How does a protein grip a surface where greasy and charged side chains sit side by side? Our site on the bacterial UPF0367 protein Pro_0144 spans helix and strand, mixing leucines and an isoleucine with acidic, basic and amide groups. Any polar group that a binder buries gives up water and needs a partner in return.

Here is the target: MYLIELALKLSPLPLSVQRKKLEDAKALYNQLKESLKKGDPRLLEISCEQVEDKKIAVLVSEVLAVQMYEKTAGAGGNRRPGFSFDE

And here is our starting binder, a nanobody: QVQLVESGGGVVQPGRSLRLSCAASGFTFSNYYMGWYRQAPGKQRELVAYIKFSGSTTRYADSVKGRFTISRDNSKNTMYLQMNSLKPEDTAVYYCARRDAMTKGWNYWGQGTQVTVSS

Modelled complex:
């Protein structure tokens, strides 16, 4: 399970979605980078594979960074944070 | 501008072969999964096959598995569909499509190429 996180310019809370396979996570990461470079489209809608009905919509201009990593947390909800605000 | 242009369709007899091509432009082809869809008259468009960026991972509809082979050449920005042992039920307009990794849907389509299998 792979997490793709978006850091926002004006919010300390990142937005995130998950992909089950590495190949699918890489595809999403690369296409997000392309959108950030172009500033287009203005609004991105991104789905999640782990939470079926989870969708996020974000303004490209408000995304500061994108990160992809493998989720190592167990079923209890523990995860390795990509953008941590605590020690 | 994203463009997808299919070619290679035609009229053939059952049991024959055709090879379809999809020429892509206006985007970084190697960053995208690509697919073939088909639509017979009065039916919904259906996925025939898709291929991930390196070509090492492919998926096929059960109705074409073993007869059709999808491939891609990233240096030529082109995807292919080799269609062997064609049947009358393969008659359809075939569309090249680009996958959107964000929505996991298909967001760009070509104009289509007609494949007709009849005696």
């Amino acid at each position: 399970m792979y997490l793709i996180e978006l850091a926002l310019k004006l919010s300390p809370l990142p937005l995130s979605v998950q992909r089950k396979k590495l190949e699918d996570a890489k595809a999403l990461y690369n296409q997000l980078k392309e959108s950030l470079k172009k500033g287009d489209p203005r609004l991105l809608e991104i789905s999640c594979e782990q939470v079926e009905d989870k969708k996020i919509a974000v303004l490209v201009s408000e995304v500061l960074a994108v990160q992809m990593y493998e989720k190592t947390a167990g079923a209890g909800g523990n995860r390795r944070p990509g953008f941590s605000f605590d020690e | 501008q994203v463009q997808l242009v299919e070619s290679g369709g035609g009229v053939v007899q059952p049991g024959r072969s055709l090879r379809l091509s999809c020429a892509a432009s206006g985007f970084t082809f190697s960053n995208y999964y690509m697919g073939w869809y088909r639509q017979a008259p009065g039916k919904q468009r259906e996925l025939v096959a898709y291929i991930k960026f390196s070509g090492s991972t492919t998926r096929y509809a059960d109705s074409v598995k073993g007869r059709f082979t999808i491939s891609r050449d990233n240096s030529k920005n082109t995807m292919y569909l080799q269609m062997n042992s064609l049947k009358p039920e393969d008659t359809a307009v075939y569309y090249c499509a680009r996958r959107d990794a964000m929505t996991k849907g298909w967001n760009y389509w070509g104009q289509g190429t007609q494949v007709t299998v009849s005696s």

Numbering is sequential along each chain, and CDR1 to CDR3 are the nanobody's binding loops. Every structure and every shift in binding comes from a model's prediction rather than a measurement. Each mutant is made from, and compared with, the best design so far, the incumbent.

## Lysine 104 to glutamine

We begin in CDR3, where Lys104 lies against the target's Arg19 and forms a salt bridge with its Glu49. The glutamine mutant behaves in the model as an improved binder and becomes the incumbent. Gln104 touches both residues and hydrogen-bonds to Glu49. A neutral amide may suit a spot with both charges nearby.

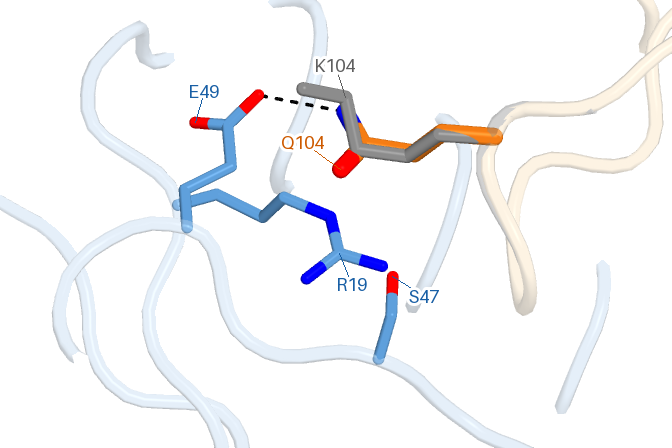
Lysine 104 to glutamine, with the old side chain gray, the new one orange, and target residues Arg19, Ser47 and Glu49 blue. The close-ups each come from a single predicted structure, whose polar contacts are dashed; the discussion ignores those that don't recur across predictions.

## Tyrosine 33 to leucine

Tyr33, in CDR1, meets the target's helix, touching Ala27 and hydrogen-bonding to Asp24 and the backbone of Glu23 and Asp24. The prediction for leucine: probably a neutral change, so tyrosine stays. Leu33 makes no lasting contact, which suggests those hydrogen bonds bring little net benefit.

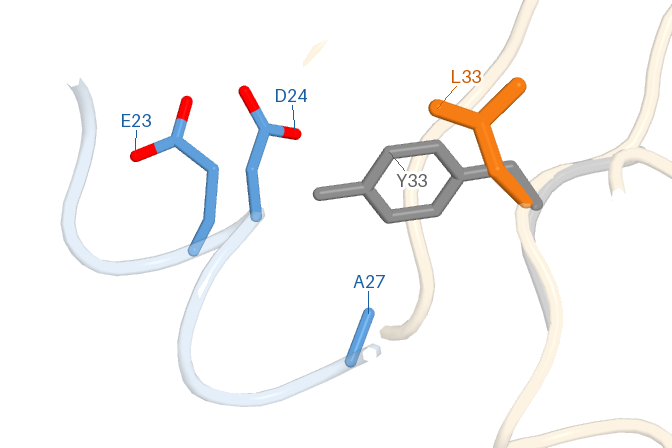
Tyrosine 33 to leucine, beside target Glu23, Asp24 and Ala27.

## Glutamine 104 to glycine

Now we remove the side chain that meets the target's Arg19 and Glu49. Compared with the incumbent, the glycine mutant shows a predicted loss of affinity. Gly104 has no stable contact with the target, so being uncharged is apparently not enough here.

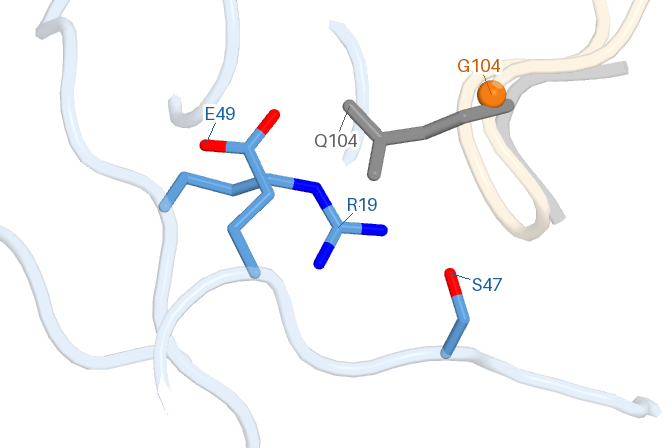
Glutamine 104 to glycine, beside target Arg19, Ser47 and Glu49.

## Tyrosine 32 to leucine

Tyr32, in CDR1, rests against the target's Gln31 and hydrogen-bonds to its Glu34. The leucine mutant is modelled as equivalent to the incumbent and is not kept. Leu32 still touches Gln31 but loses the Glu34 bond, which therefore seems dispensable. Meanwhile, Gln31 trades a hydrogen bond with the binder's Asn31 backbone for one with the binder's Asp100.

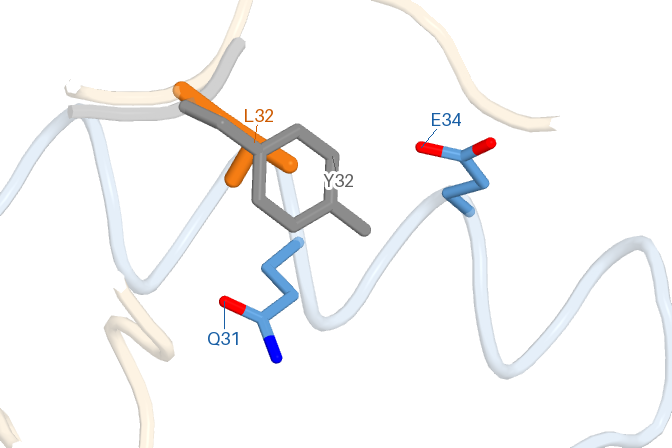
Tyrosine 32 to leucine, beside target Gln31 and Glu34.

## Tyrosine 33 to phenylalanine

This change deletes the hydroxyl through which Tyr33 bonds to the target's Glu23 and Asp24. The computed verdict is probably a better binder, and we carry it forward. Phe33 lies against both residues and Ala27, perhaps gaining close contact without the cost of burying a hydroxyl. Elsewhere, binder Gln104 gains a hydrogen bond to target Ser47, while binder Asn31 loses its backbone bond to target Gln31.

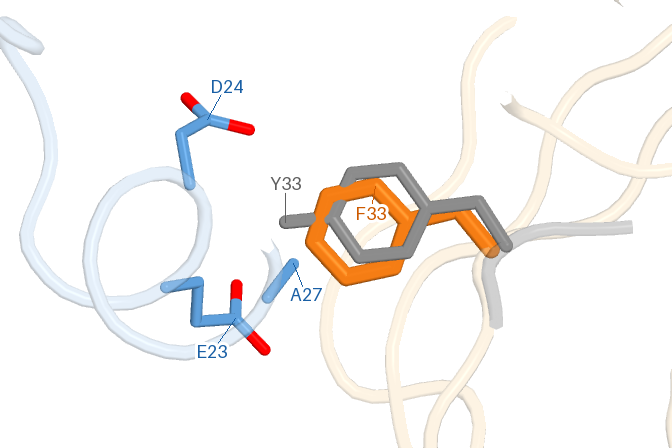
Tyrosine 33 to phenylalanine, beside target Glu23, Asp24 and Ala27.

## Arginine 99 to serine

Arg99, in CDR3, only grazes the target's Gln31. Relative to the incumbent, serine brings a predicted loss of affinity. Ser99 is just as peripheral, but the binder's Met102, Thr103 and Gln104 lose contacts with the target's Gln31, Glu45 and Ser47, respectively. Arginine may help hold the loop in shape.

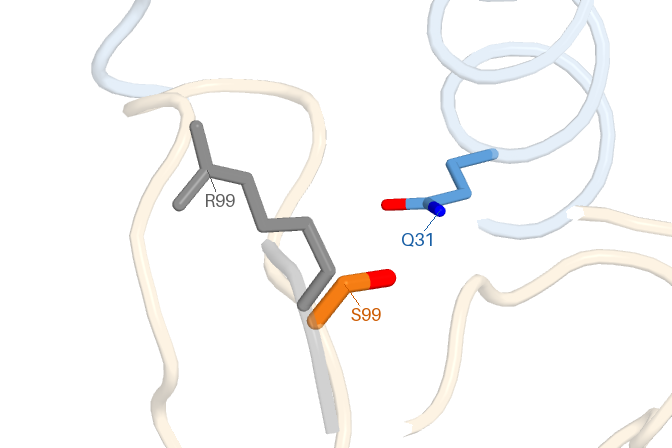
Arginine 99 to serine, beside target Gln31.

## Methionine 102 to phenylalanine

Met102, in CDR3, nestles among the target's Leu28, Gln31, Leu32, Leu44 and Ile46, while its backbone hydrogen-bonds to Arg19 and Ser47. The phenylalanine mutant behaves in the model like the incumbent, so methionine stays. Phe102 preserves all these contacts, suggesting that the patch accepts either large hydrophobic side chain. In the binder, gains at Asn31 may offset losses at Thr103 and Gln104.

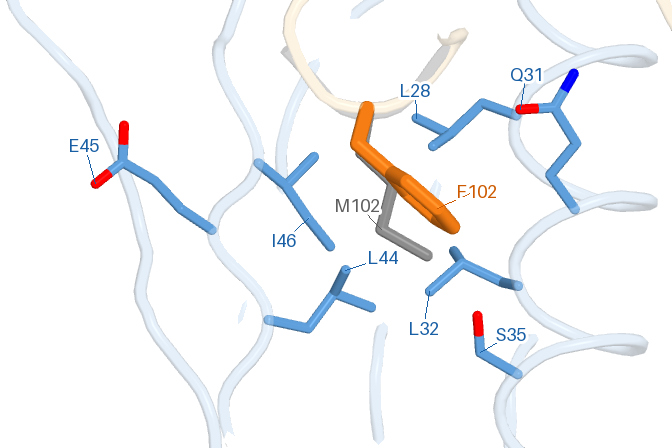
Methionine 102 to phenylalanine, among target residues including Leu28, Leu32, Leu44 and Ile46.

## Glutamine 104 to histidine

Gln104 now touches the target's Arg19 and hydrogen-bonds to its Ser47 and Glu49. With histidine, the prediction is probably a worse binder. His104 bonds to Arg19 and Glu49 but not Ser47, and binder Ala101 no longer presses against target Gln31. The rigid ring may be unable to match glutamine's geometry.

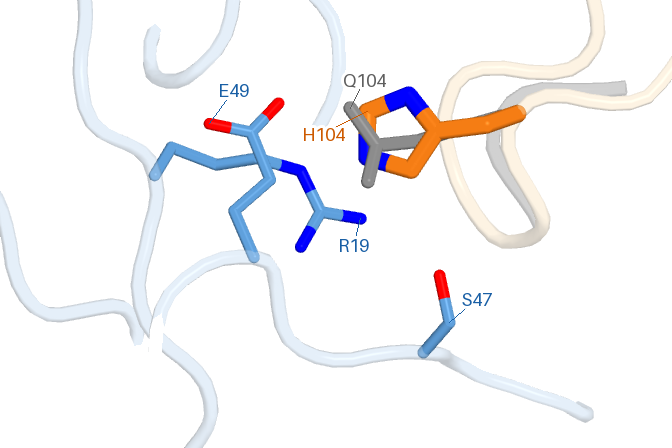
Glutamine 104 to histidine, beside target Arg19, Ser47 and Glu49.

## Threonine 103 to serine

Thr103, in CDR3, leans on Glu45 of the target's strand and bonds through its backbone to Ser47. Against the incumbent, the serine mutant shows lower computed affinity. The backbone bond survives, but the Glu45 contact goes, as does the hydrogen bond from binder Gln104 to target Glu49. Threonine's methyl group plausibly supplies contact and steadies the loop.

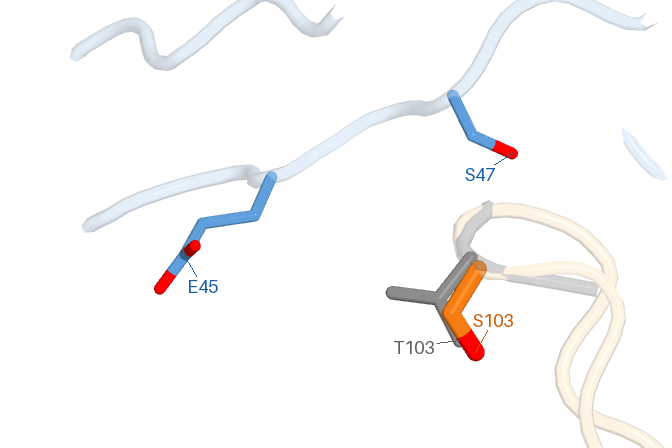
Threonine 103 to serine, beside target Glu45 and Ser47.

## Alanine 101 to lysine

Ala101, in CDR3, sits against the target's Ala27, Leu28 and Gln31, with its backbone bonded to Arg19 and Gln31. The lysine mutant is predicted to be a severely compromised binder. The model cannot place it reliably, so we have no contacts to read. A long, charged side chain probably has no room here.

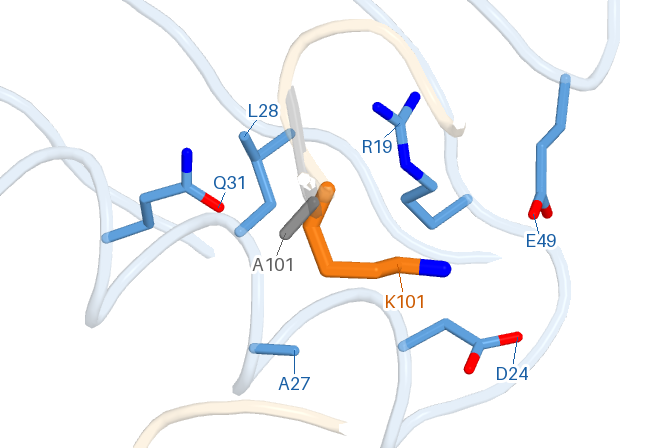
Alanine 101 to lysine, with target residues including Arg19, Ala27, Leu28 and Gln31.

## Phenylalanine 33 to valine

Phe33 spans the target's Glu23, Asp24 and Ala27. The model's reading of valine: probably a worse binder. Val33 keeps no steady hold, presumably because it is too short. The binder's Phe53 also loses touch with target Lys26, and binder Thr57 loses its hydrogen bond to Glu23.

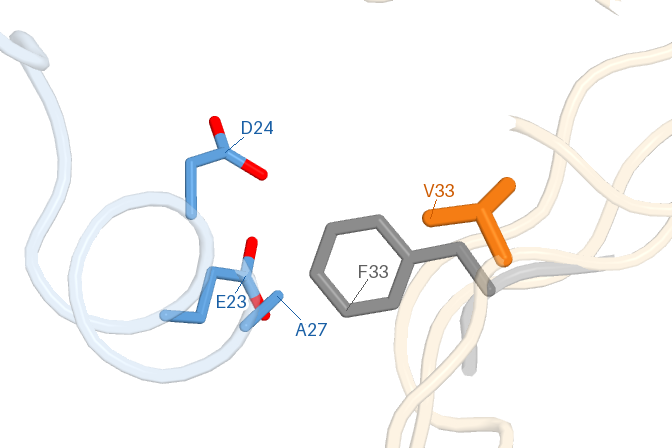
Phenylalanine 33 to valine, beside target Glu23, Asp24 and Ala27.

## Alanine 101 to leucine

We return to the alanine facing the target's Ala27, Leu28 and Gln31. Compared with the incumbent, leucine gives a large loss of predicted affinity. Again, no trustworthy arrangement of the complex emerges. Since leucine and lysine both fare so badly, size is a likelier explanation than charge.

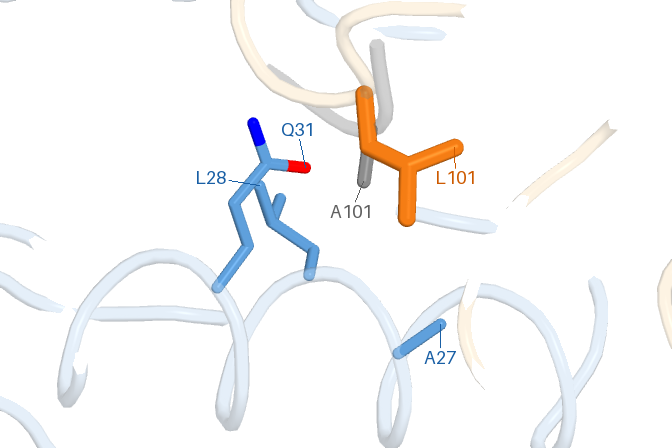
Alanine 101 to leucine, with target Ala27, Leu28 and Gln31.

## Lysine 52 to asparagine

Lys52, in CDR2, runs alongside the target's Glu23 and forms a salt bridge with its Asp24. The asparagine mutant behaves in the model as a far weaker binder. Asn52 touches and hydrogen-bonds to Glu23, but the bridge is gone, and binder Phe33 loses contact with target Asp24 and Ala27. The long, positive side chain likely anchors this region to the acidic pair.

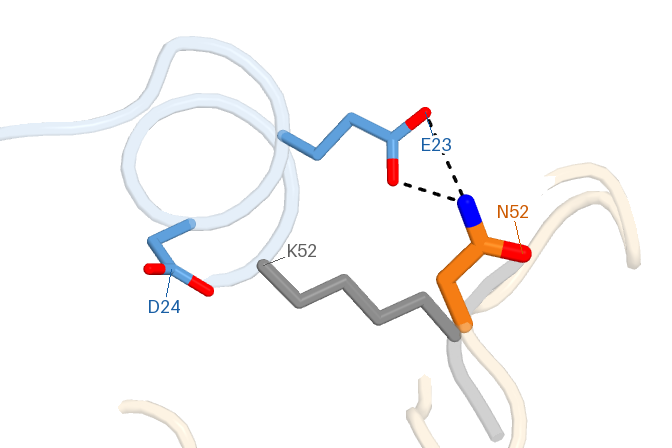
Lysine 52 to asparagine, beside target Glu23 and Asp24.

## Phenylalanine 53 to tyrosine

Next door, Phe53 covers the target's Lys26 and Ala27. Adding a hydroxyl probably makes a worse binder, according to the prediction. Tyr53 retains only Ala27, and binder Phe33 loses target Glu23 and Asp24. The extra bulk may disturb the fit along the helix, outweighing new polar contacts from the binder's Thr28 and Lys52.

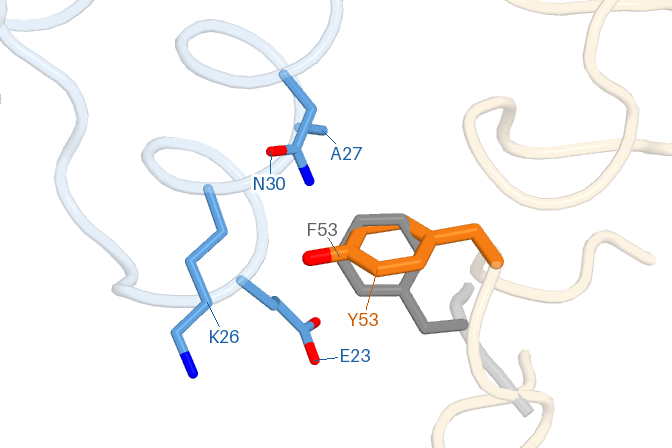
Phenylalanine 53 to tyrosine, beside target Glu23, Lys26, Ala27 and Asn30.

## Serine 56 to methionine

Ser56, in CDR2, hydrogen-bonds to the target's Glu23. Next to the incumbent, the methionine mutant shows essentially no change in predicted affinity, and serine stays. Met56 finds no persistent partner. The lost bond may matter little because other binder residues also engage Glu23.

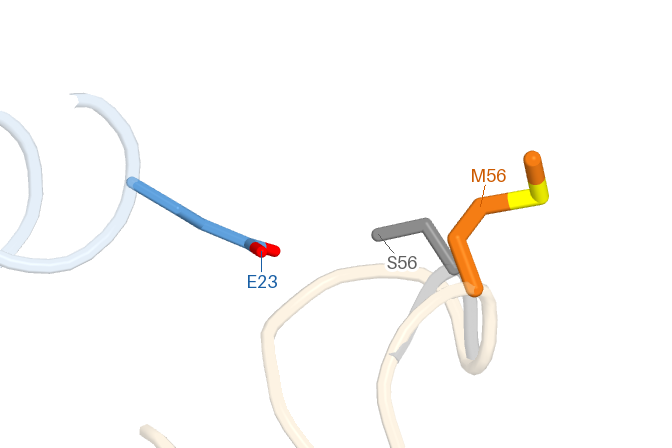
Serine 56 to methionine, beside target Glu23.

## Phenylalanine 33 to tryptophan

Here we enlarge the ring lying across the target's Glu23, Asp24 and Ala27. The tryptophan mutant is modelled as a compromised binder. Trp33 touches only Asp24, and the salt bridge from binder Lys52 moves from Asp24 to Glu23. The binder's Thr57 and Gln104 also lose hydrogen bonds. The bigger ring seems to crowd its neighbors.

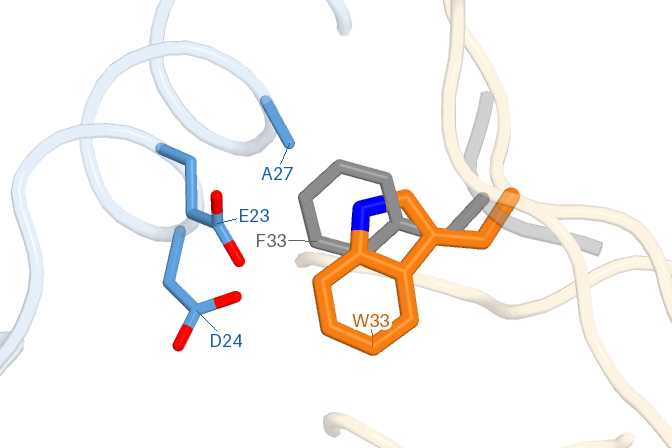
Phenylalanine 33 to tryptophan, beside target Glu23, Asp24 and Ala27.

## Phenylalanine 53 to leucine

This change replaces the ring over the target's Lys26 and Ala27 with a branched chain. The prediction is probably a better binder, and it becomes the incumbent. Leu53 keeps both contacts and adds a backbone hydrogen bond to target Glu23. Binder Asn31 gains bonds to target Asn30 and Gln31, though binder Ala101 no longer rests against Gln31. A smaller side chain may let the loops settle closer.

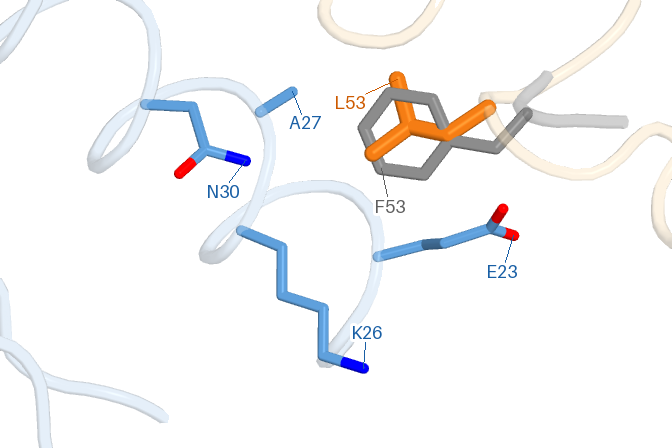
Phenylalanine 53 to leucine, beside target Glu23, Lys26, Ala27 and Asn30.

## Aspartate 100 to histidine

Asp100, in CDR3, only brushes the target's Gln31. In comparison to the incumbent, the histidine mutant shows a large loss of computed affinity. His100 is equally marginal, and binder Asn31 loses its hydrogen bond to target Asn30. The contacts do not explain so large an effect.

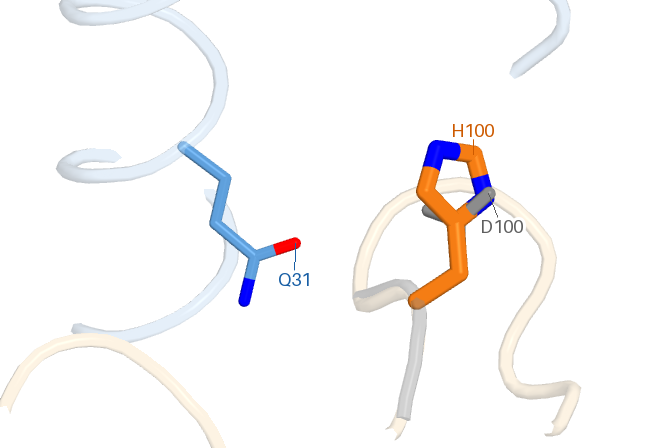
Aspartate 100 to histidine, beside target Gln31.

## What this target wants

The best design of the series carries lysine 104 to glutamine, tyrosine 33 to phenylalanine and phenylalanine 53 to leucine. It is predicted to bind far better than the start, with a confidently modelled interface.

Here is its sequence: QVQLVESGGGVVQPGRSLRLSCAASGFTFSNYFMGWYRQAPGKQRELVAYIKLSGSTTRYADSVKGRFTISRDNSKNTMYLQMNSLKPEDTAVYYCARRDAMTQGWNYWGQGTQVTVSS

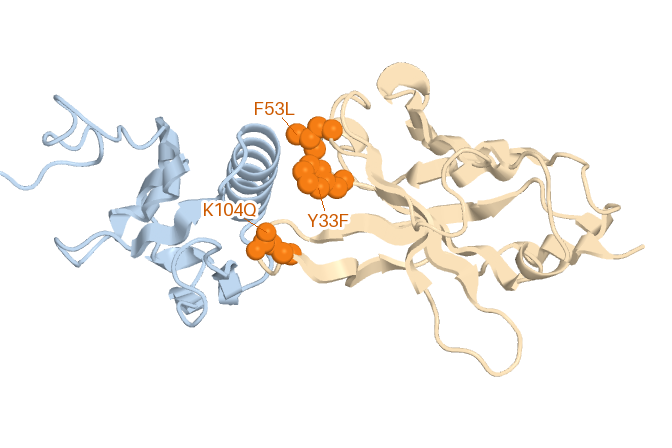
The final complex, with the target pale blue, the binder pale orange, and side chains that differ from the start as orange spheres.

In CDR3, the predictions favor a tiny side chain at 101 and a large hydrophobic one, methionine or phenylalanine, at 102, with their backbone bonded to the target's Arg19, Gln31 and Ser47. They prefer threonine at 103 and glutamine at 104, which reaches the target's Ser47 and Glu49. They also favor keeping the binder's Arg99 and especially Asp100, although neither makes much direct contact.

Along the target's helix, the predictions favor lysine at binder position 52 to meet the acidic pair, phenylalanine at 33 and leucine at 53. Hydrogen bonds from binder positions 32 and 56 appear negotiable. Above all, the predictions argue against bulk at 101, histidine at 100 and giving up the salt bridge at 52, and less strongly against tryptophan or valine at 33 and tyrosine at 53.